Nanobody substitutions against a phasin domain-containing protein

Target, a phasin domain-containing protein from Gammaproteobacteria: MNQLNFDQFNQQIEKNLLTPTRDLTVMALDHFEKLAEVQFEAGKAYTDMGVQQLRALLNVRDQKGVQDYVESQQKLAQSVTDRLKGDAEKVVALNQEFTEKAQKAVQQNVTNATKAAQKATSSQKAS

Starting binder, a 113-residue nanobody (VHH): EVQLVESGGGVVQPGGSLRLSCVASRIDVSRNSMAWYRQTPGNQRDWLATILKNGSTVYADSVKGRFTVSRDNAKNTVYLQMNSLRPEDTALYYCRDDDGGYWGQGTLVTVSS

Folding the sequences together gives this model.
Amino acid sequence: MNQLNFDQFNQQIEKNLLTPTRDLTVMALDHFEKLAEVQFEAGKAYTDMGVQQLRALLNVRDQKGVQDYVESQQKLAQSVTDRLKGDAEKVVALNQEFTEKAQKAVQQNVTNATKAAQKATSSQKAS
Amino acid sequence: EVQLVESGGGVVQPGGSLRLSCVASRIDVSRNSMAWYRQTPGNQRDWLATILKNGSTVYADSVKGRFTVSRDNAKNTVYLQMNSLRPEDTALYYCRDDDGGYWGQGTLVTVSS
């Protein structure tokens, strides 16, 4: 009797408290990991662009080299603009995805708690 | 030079599915962030999906739940699985290497009844 009562109590705690809390925590960690990856990739890309441009500048030796460098700077400006737009779009999409998943998880937890309370009331009356 | 070749486009009815392929040359799809974009005439290219270097995926809200980006590192190929296609999905679809800024030539997808 005491062992069965502890088992039933533990199952309710796991189902209604521990599992939903773990699920929400995992969703938050997944979201943070994706955000961090986007930012690390961007940081490396900007560093590589900067180093490549400094190396290109050091190789300018004559007027044709100056013209080639100016052209590469125009291409670089477009590449930076495209990267900034793409990274911003990814961040917005990740935040929207997390918000949607979190809202759905909370609503499901409320629904499950309501059903558990209704079942407990019915079981108590029948016994 | 880096080349990205898209294929798999075609004509499909609304609600149908297509899988696009992007075969890469002179870059490694496993070491680069690869993305899909689409463009309608007279408009800028719209971002759809990205597979990041660690394999994580990010989707634009307009395609979330319907499109899936994946890659096959052995074939150096990126895929876009498009399900539940709608007429507004009609566009020229591009593969992009987000790190190098290289674009493919595009594959046309037409969704019409």

The site was helical and highly charged. The binder's CDR1 and CDR2 lay against a target stretch containing Lys34, Glu37 and Glu41. A second stretch, including target Arg83, Lys90 and Ala93, met CDR2, CDR3 and the framework. All structures and binding effects described here were predicted by computation, not measured.

Each mutant was made from the parent sequence, meaning the best design up to that point, and compared with it. All substitutions were in the binder. Numbering is sequential along each chain and follows no antibody scheme.

The first mutant, p.Ser33Asp, replaced a CDR1 serine that hydrogen-bonded to target Glu41. Its predicted effect on binding was strongly unfavorable. No reliable complex could be modelled, probably because a small hydrogen-bond donor had given way to a larger, negative group beside a glutamate.

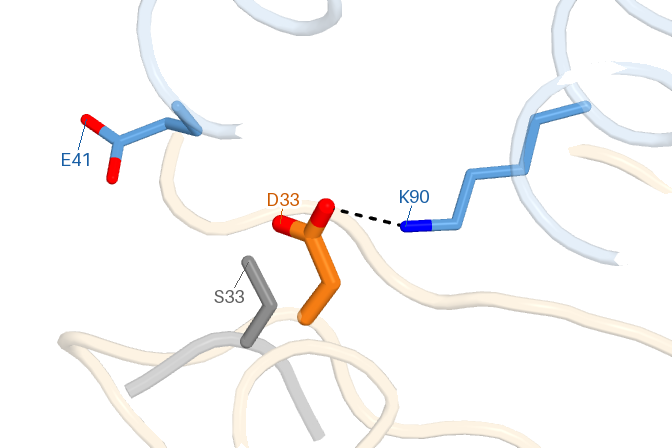
The p.Ser33Asp substitution with target Glu41 and Lys90; in the close-ups, the old side chain is gray, the new one orange and target residues blue. Only one of the repeated predictions is pictured each time, with dashes for its possible hydrogen bonds; the text goes by what most predictions agree on, which may be fewer bonds.

In CDR3, p.Asp98Glu lengthened a residue that formed a salt bridge with target Lys90 and a backbone hydrogen bond with target Arg83. The modelled interaction kept roughly the strength of the parent's, and the substitution was not retained. Glutamate lost the hydrogen bond but preserved the salt bridge, suggesting that charge mattered more than exact length.

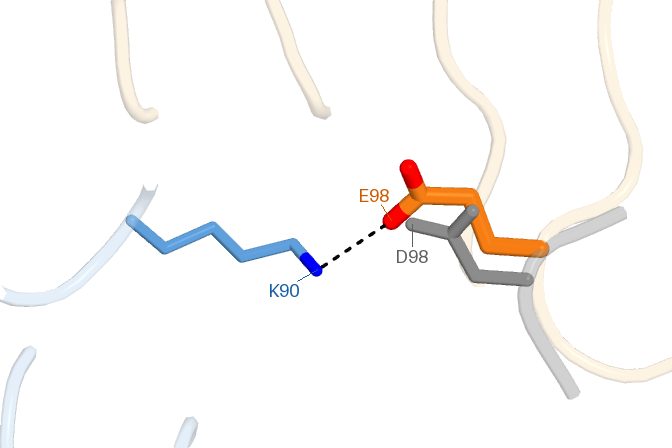
The p.Asp98Glu substitution with target Lys90.

The p.Thr50Ser substitution removed a methyl group from a CDR2 residue resting against target Lys90. Predicted affinity held about steady, and the parent sequence stayed. Serine only grazed Lys90, and binder Leu52 lost its contact with target Val38, so neither contact appeared essential.

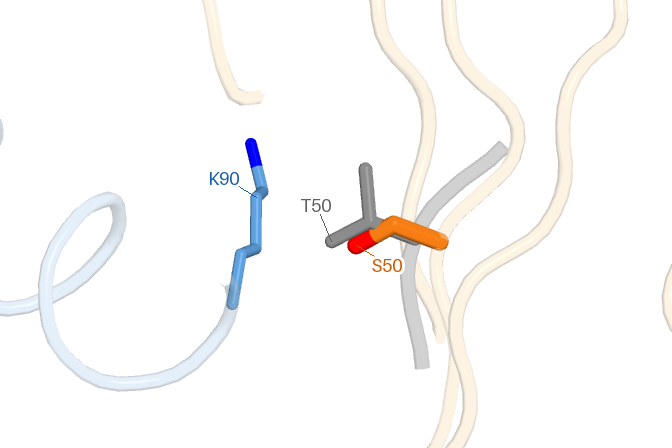
The p.Thr50Ser substitution with target Lys90.

With p.Ser33Met, a long nonpolar side chain replaced the serine bonded to target Glu41. Predicted binding was severely impaired, and the mutant had no dependable placement on the target. Since both an acidic and a neutral replacement had fared poorly, the position probably needed serine's small size, its hydroxyl, or both.

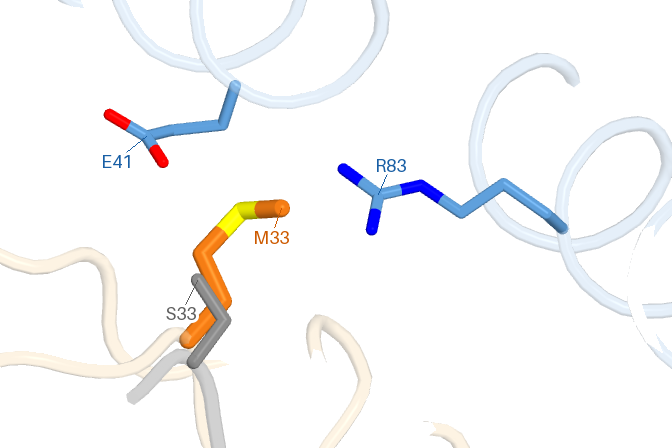
The p.Ser33Met substitution with target Glu41 and Arg83.

The p.Arg96Ser mutant replaced a CDR3 arginine that made only marginal contact with target Asp82. The computed effect was favorable, and this became the parent sequence. Serine had no persistent target contact, but the binder shifted. Its Ser33 gained a hydrogen bond to target Glu37, its Gln44 switched hydrogen-bond partners from target Lys85 to Asp82, and its Arg45 settled against Asp82. Binder Thr50 and Leu52 lost their packing with target Lys90 and Val38, respectively. Removing a positive charge near target Arg83 may have allowed the better fit.

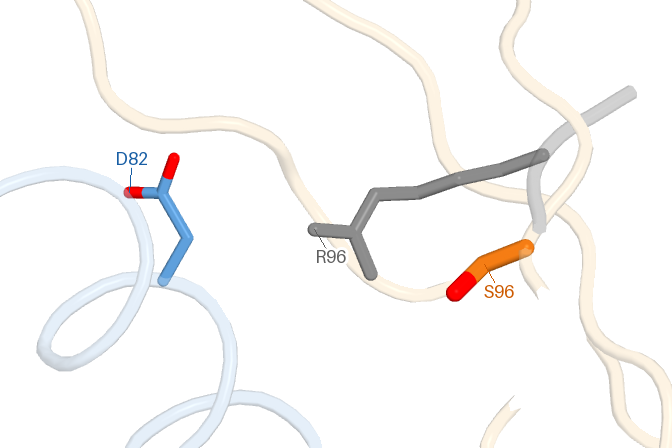
The p.Arg96Ser substitution with target Asp82.

In the new parent, binder Asp98 lay against target Arg83, bonded to it through the backbone, paired with target Lys90 and sat near the like charge of target Glu41. The p.Asp98Gly substitution removed its side chain. The modelled interaction lost strength. Glycine barely reached Glu41 and Arg83, and binder Ser33 lost its bond to target Glu37. The aspartate's attractions apparently outweighed its repulsion from Glu41.

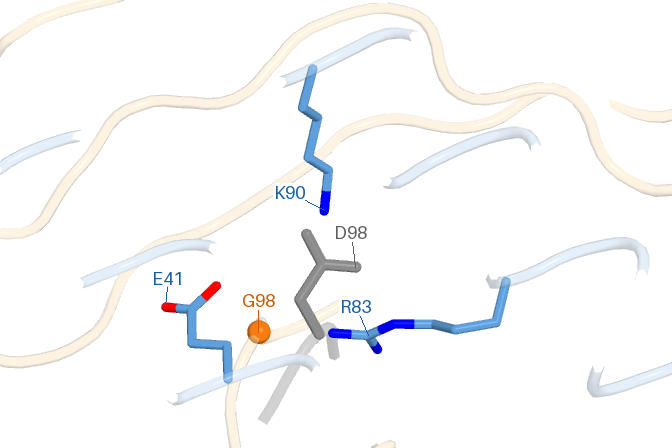
The p.Asp98Gly substitution with target Glu41, Arg83 and Lys90.

The p.Lys53Ile substitution changed a CDR2 lysine that formed a salt bridge with target Glu41 and met target Glu37 through packing and a backbone hydrogen bond. Predicted affinity fell sharply, and no convincing complex emerged. A branched hydrocarbon was probably a poor substitute for a flexible, positive side chain beside two glutamates.

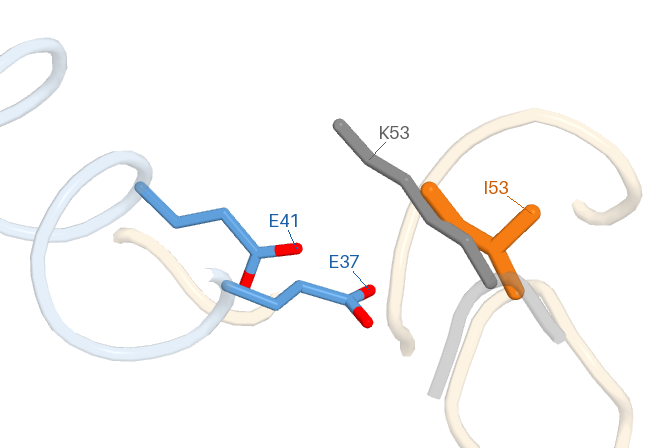
The p.Lys53Ile substitution laid onto the parent's pose, with target Glu37 and Glu41.

The p.Tyr59Phe mutant removed the hydroxyl from a CDR2 tyrosine that just brushed target Ala93. Computed binding was essentially preserved, and the parent sequence stayed. Phenylalanine made the same faint contact, so the hydroxyl seemed to contribute little.

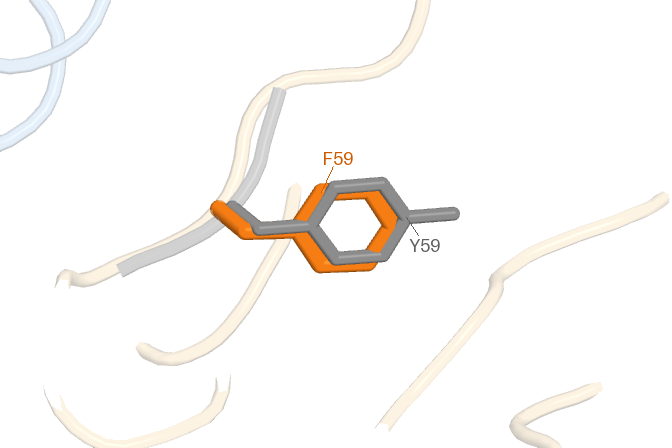
The p.Tyr59Phe substitution, with no target residue near enough to draw.

In p.Lys53Leu, leucine replaced the lysine that engaged target Glu37 and Glu41. The prediction was strongly unfavorable, with no trustworthy binding arrangement. Leucine branches farther from the backbone than isoleucine, so their shared result pointed more to the loss of lysine's charge or reach than to one awkward shape.

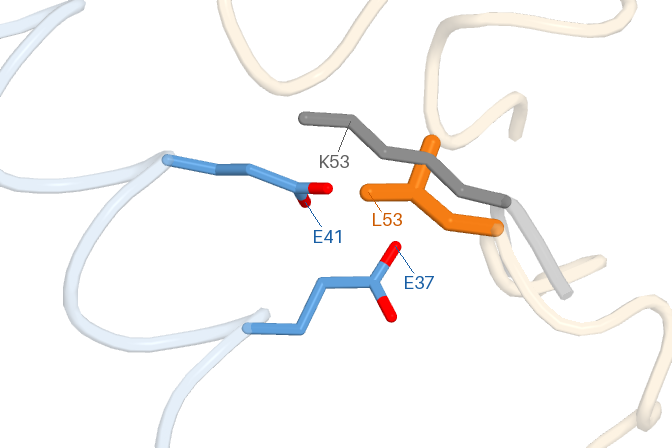
The p.Lys53Leu substitution laid onto the parent's pose, with target Glu37 and Glu41.

The p.Thr57Lys substitution put a positive charge at a CDR2 position in slight contact with target Glu97. The modelled interaction stayed about as strong as the parent's, and the change was not kept. Lysine also only skimmed Glu97 and formed no salt bridge, perhaps because it remained mostly in solvent.

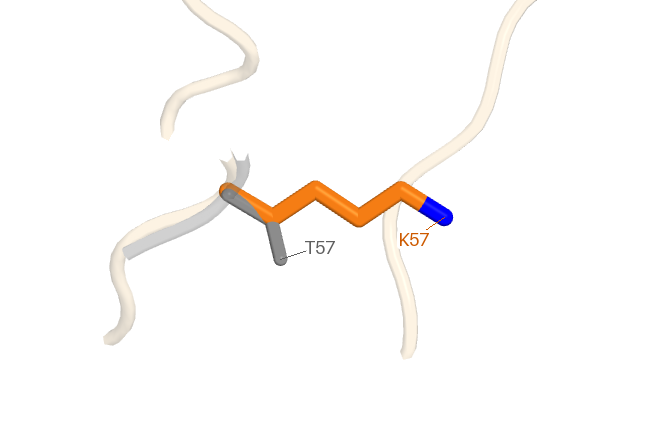
The p.Thr57Lys substitution, with no target residue near enough to draw.

With p.Leu52Met, methionine replaced a CDR2 leucine packed against target Lys34 and Glu37. Predicted affinity rose, and the mutant became the parent sequence. Methionine kept both contacts, while binder Thr50 regained its packing against target Lys90. The flexible, unbranched side chain may have fitted better along the hydrocarbon portions of these charged residues.

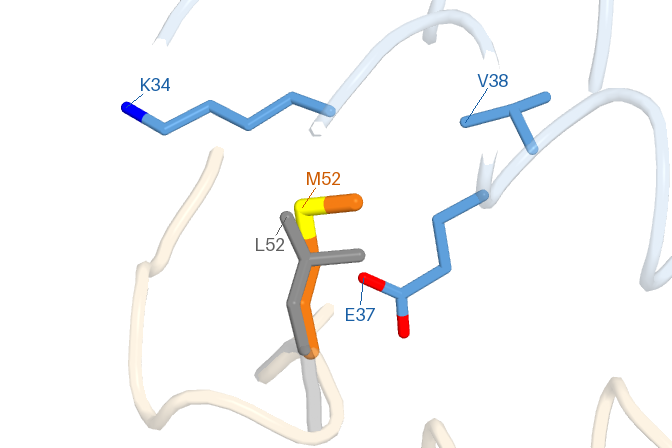
The p.Leu52Met substitution with target Lys34, Glu37 and Val38.

The p.Ser56Arg mutant enlarged a CDR2 residue that lightly touched target Lys34. Modelled binding was greatly impaired. Arginine pressed against Lys34, bringing two positive charges together, which likely explained the loss. Binder Asp98 was no longer close to target Glu41, but any relief from that repulsion did not compensate.

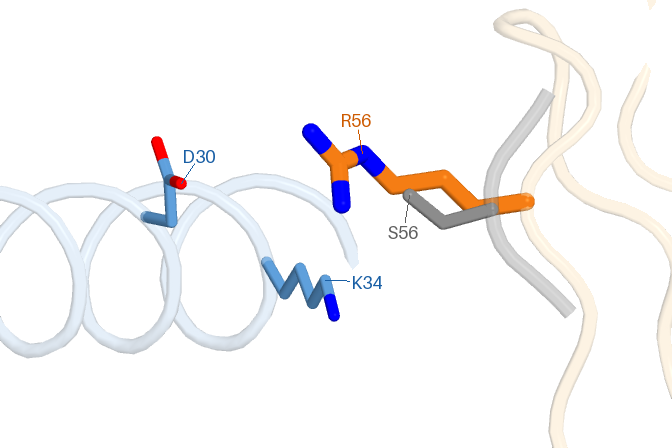
The p.Ser56Arg substitution with target Asp30 and Lys34.

The p.Met52Asn substitution placed a shorter, polar side chain where methionine lay against target Lys34 and Glu37. The computed effect was strongly unfavorable. Asparagine lost both contacts and only grazed target Lys90. Despite its charged neighbors, this position seemed to need the nonpolar bulk that leucine and methionine supplied.

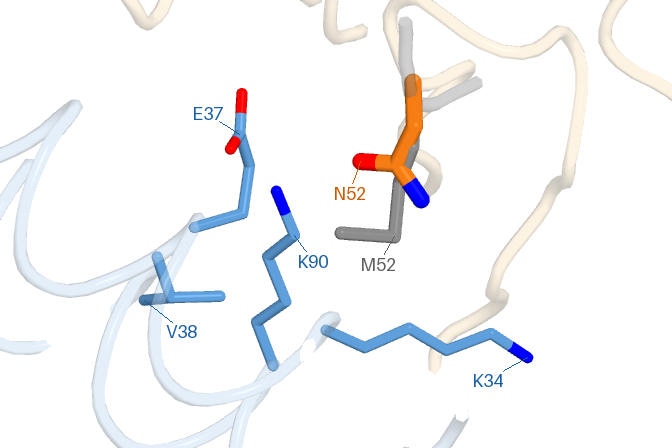
The p.Met52Asn substitution with target Lys34, Glu37, Val38 and Lys90.

In CDR3, p.Asp97Tyr replaced an aspartate that had a backbone hydrogen bond with target Arg83. The predicted interaction remained close to the parent's in strength, and the substitution was left out. Tyrosine had no lasting target contact, suggesting that neither the bond nor this negative charge was important.

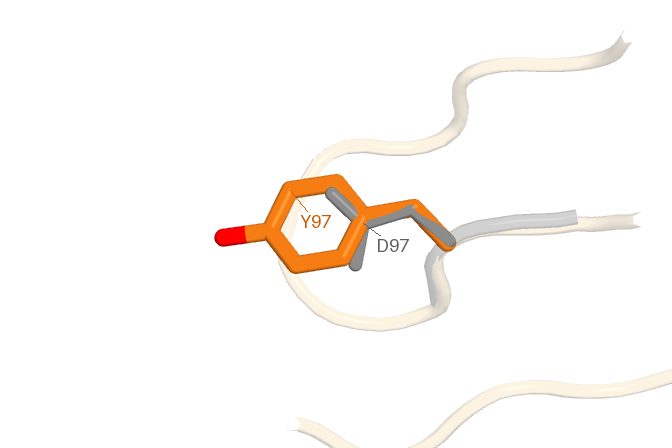
The p.Asp97Tyr substitution, with no target residue near enough to draw.

The p.Lys53Tyr mutant introduced an aromatic ring in place of the lysine, which in this parent kept its packing and backbone bond with target Glu37. Predicted affinity dropped steeply, and the complex could not be modelled with confidence. All three uncharged replacements had now given this result. Lysine's general attraction to the acidic patch may have mattered, since this parent showed no salt bridge from it to target Glu41.

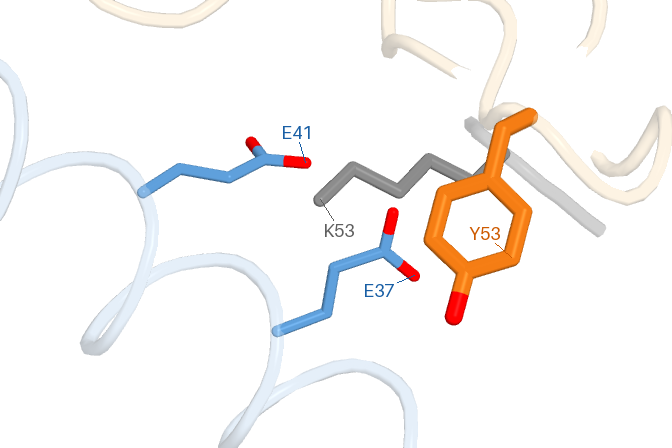
The p.Lys53Tyr substitution laid onto the parent's pose, with target Glu37 and Glu41.

The p.Asp98Thr substitution neutralized an aspartate that now formed salt bridges with both target Arg83 and Lys90, alongside its packing and backbone bond with Arg83 and its proximity to target Glu41. Computed binding was impaired. Threonine retained only the backbone bond, although binder Met52 gained contact with target Leu94. As with glycine, the missing negative charge was the likely cause.

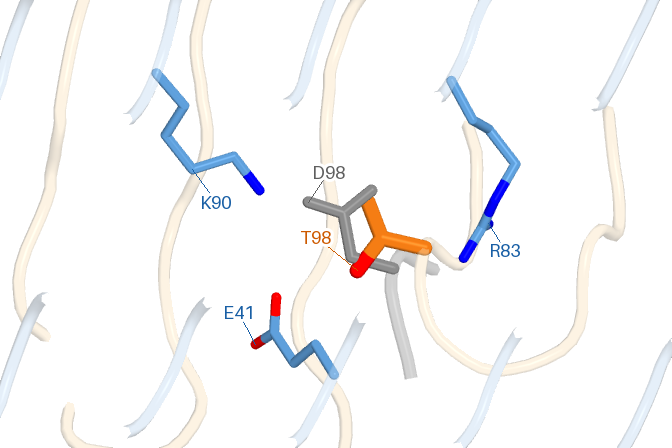
The p.Asp98Thr substitution with target Glu41, Arg83 and Lys90.

With p.Asp98Arg, the charge that paired with target Arg83 and Lys90 was reversed. The predicted effect was strongly unfavorable. Arginine kept the backbone bond to Arg83 but lay against target Glu41 and Lys44, close to the latter's positive charge. Lost salt bridges plus new repulsion plausibly made this costlier than the neutral replacements.

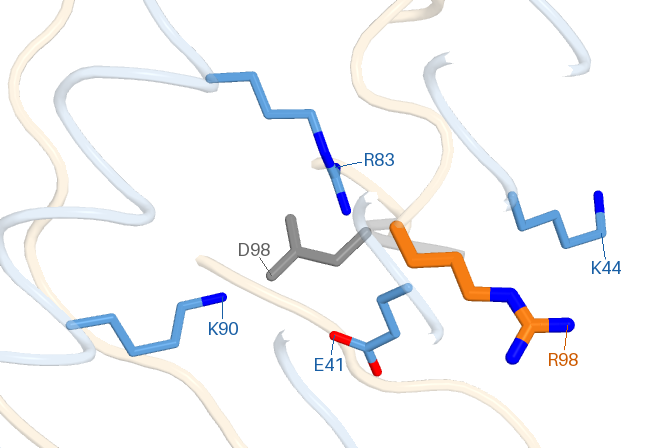
The p.Asp98Arg substitution with target Glu41, Lys44, Arg83 and Lys90.

The p.Gly101Trp mutant put a large ring system at a CDR3 glycine in glancing contact with target Ala45, Met49 and Arg83. The modelled interaction lost much of its strength, and no reliable pose was found. Tryptophan may have lacked room, or the loop may have needed a backbone shape that glycine adopts easily.

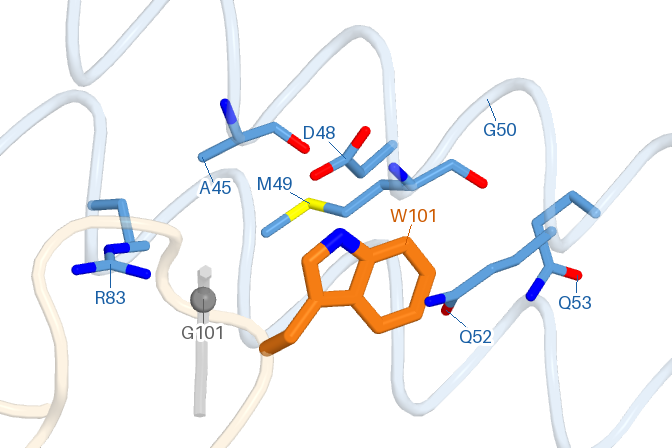
The p.Gly101Trp substitution laid onto the parent's pose, with target residues including Ala45, Met49 and Arg83.

The p.Ser96Tyr substitution enlarged the CDR3 serine, which by this stage hydrogen-bonded to target Arg83. Predicted affinity rose, and the substitution was kept. Tyrosine retained a hydrogen bond to Arg83 and also packed against it, as suits an aromatic ring beside an arginine. Elsewhere, binder Lys64 gained a salt bridge with target Glu100. That a large residue did well suggested the original arginine had been limited by charge more than size.

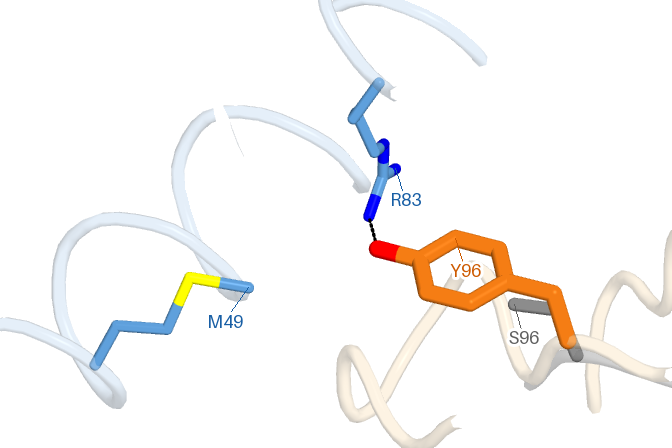
The p.Ser96Tyr substitution with target Met49 and Arg83.

This mutant was the best design overall and differed from the start by p.Leu52Met/p.Arg96Tyr. It was predicted to bind far better than the starting nanobody, with a confidently modelled interface.

Final binder: EVQLVESGGGVVQPGGSLRLSCVASRIDVSRNSMAWYRQTPGNQRDWLATIMKNGSTVYADSVKGRFTVSRDNAKNTVYLQMNSLRPEDTALYYCYDDDGGYWGQGTLVTVSS

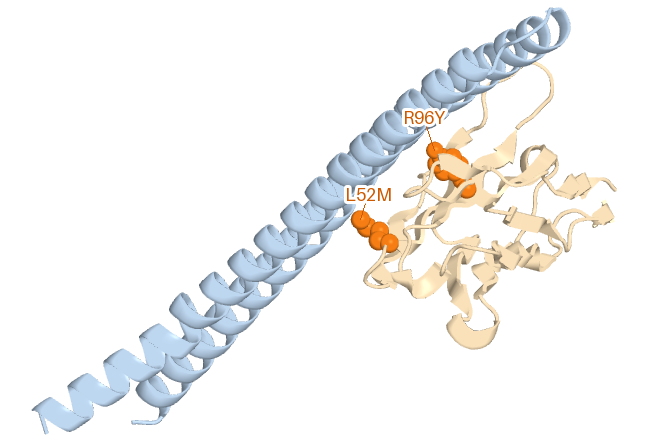
The whole final complex, with the target pale blue, the binder pale orange and side chains that differ from the start shown as orange spheres.

For this target, the predictions favored a binder that engaged both helical stretches. Against target Lys34, Glu37 and Glu41, they favored a small hydroxyl side chain at binder position 33, a flexible nonpolar one such as methionine at 52, and lysine at 53. Around target Arg83 and Lys90, they favored an acidic residue at 98 and an uncharged hydrogen-bonding residue at 96, with tyrosine the best tried.

The final model also rested on binder residues that were never varied. Trp47 and Val58 supplied nonpolar packing around target Lys90 and Ala93, Gln44 and Arg45 engaged target Asp82, and Asp46 and Lys64 paired with target Lys85 and Glu100, respectively. Binder positions 50, 57, 59 and 97 each tolerated the one change tried. The predictions argued against larger residues at 33, a short polar residue at 52, hydrophobic or aromatic residues at 53, arginine at 56 beside target Lys34, loss or reversal of the charge at 98, and tryptophan in place of the glycine at 101.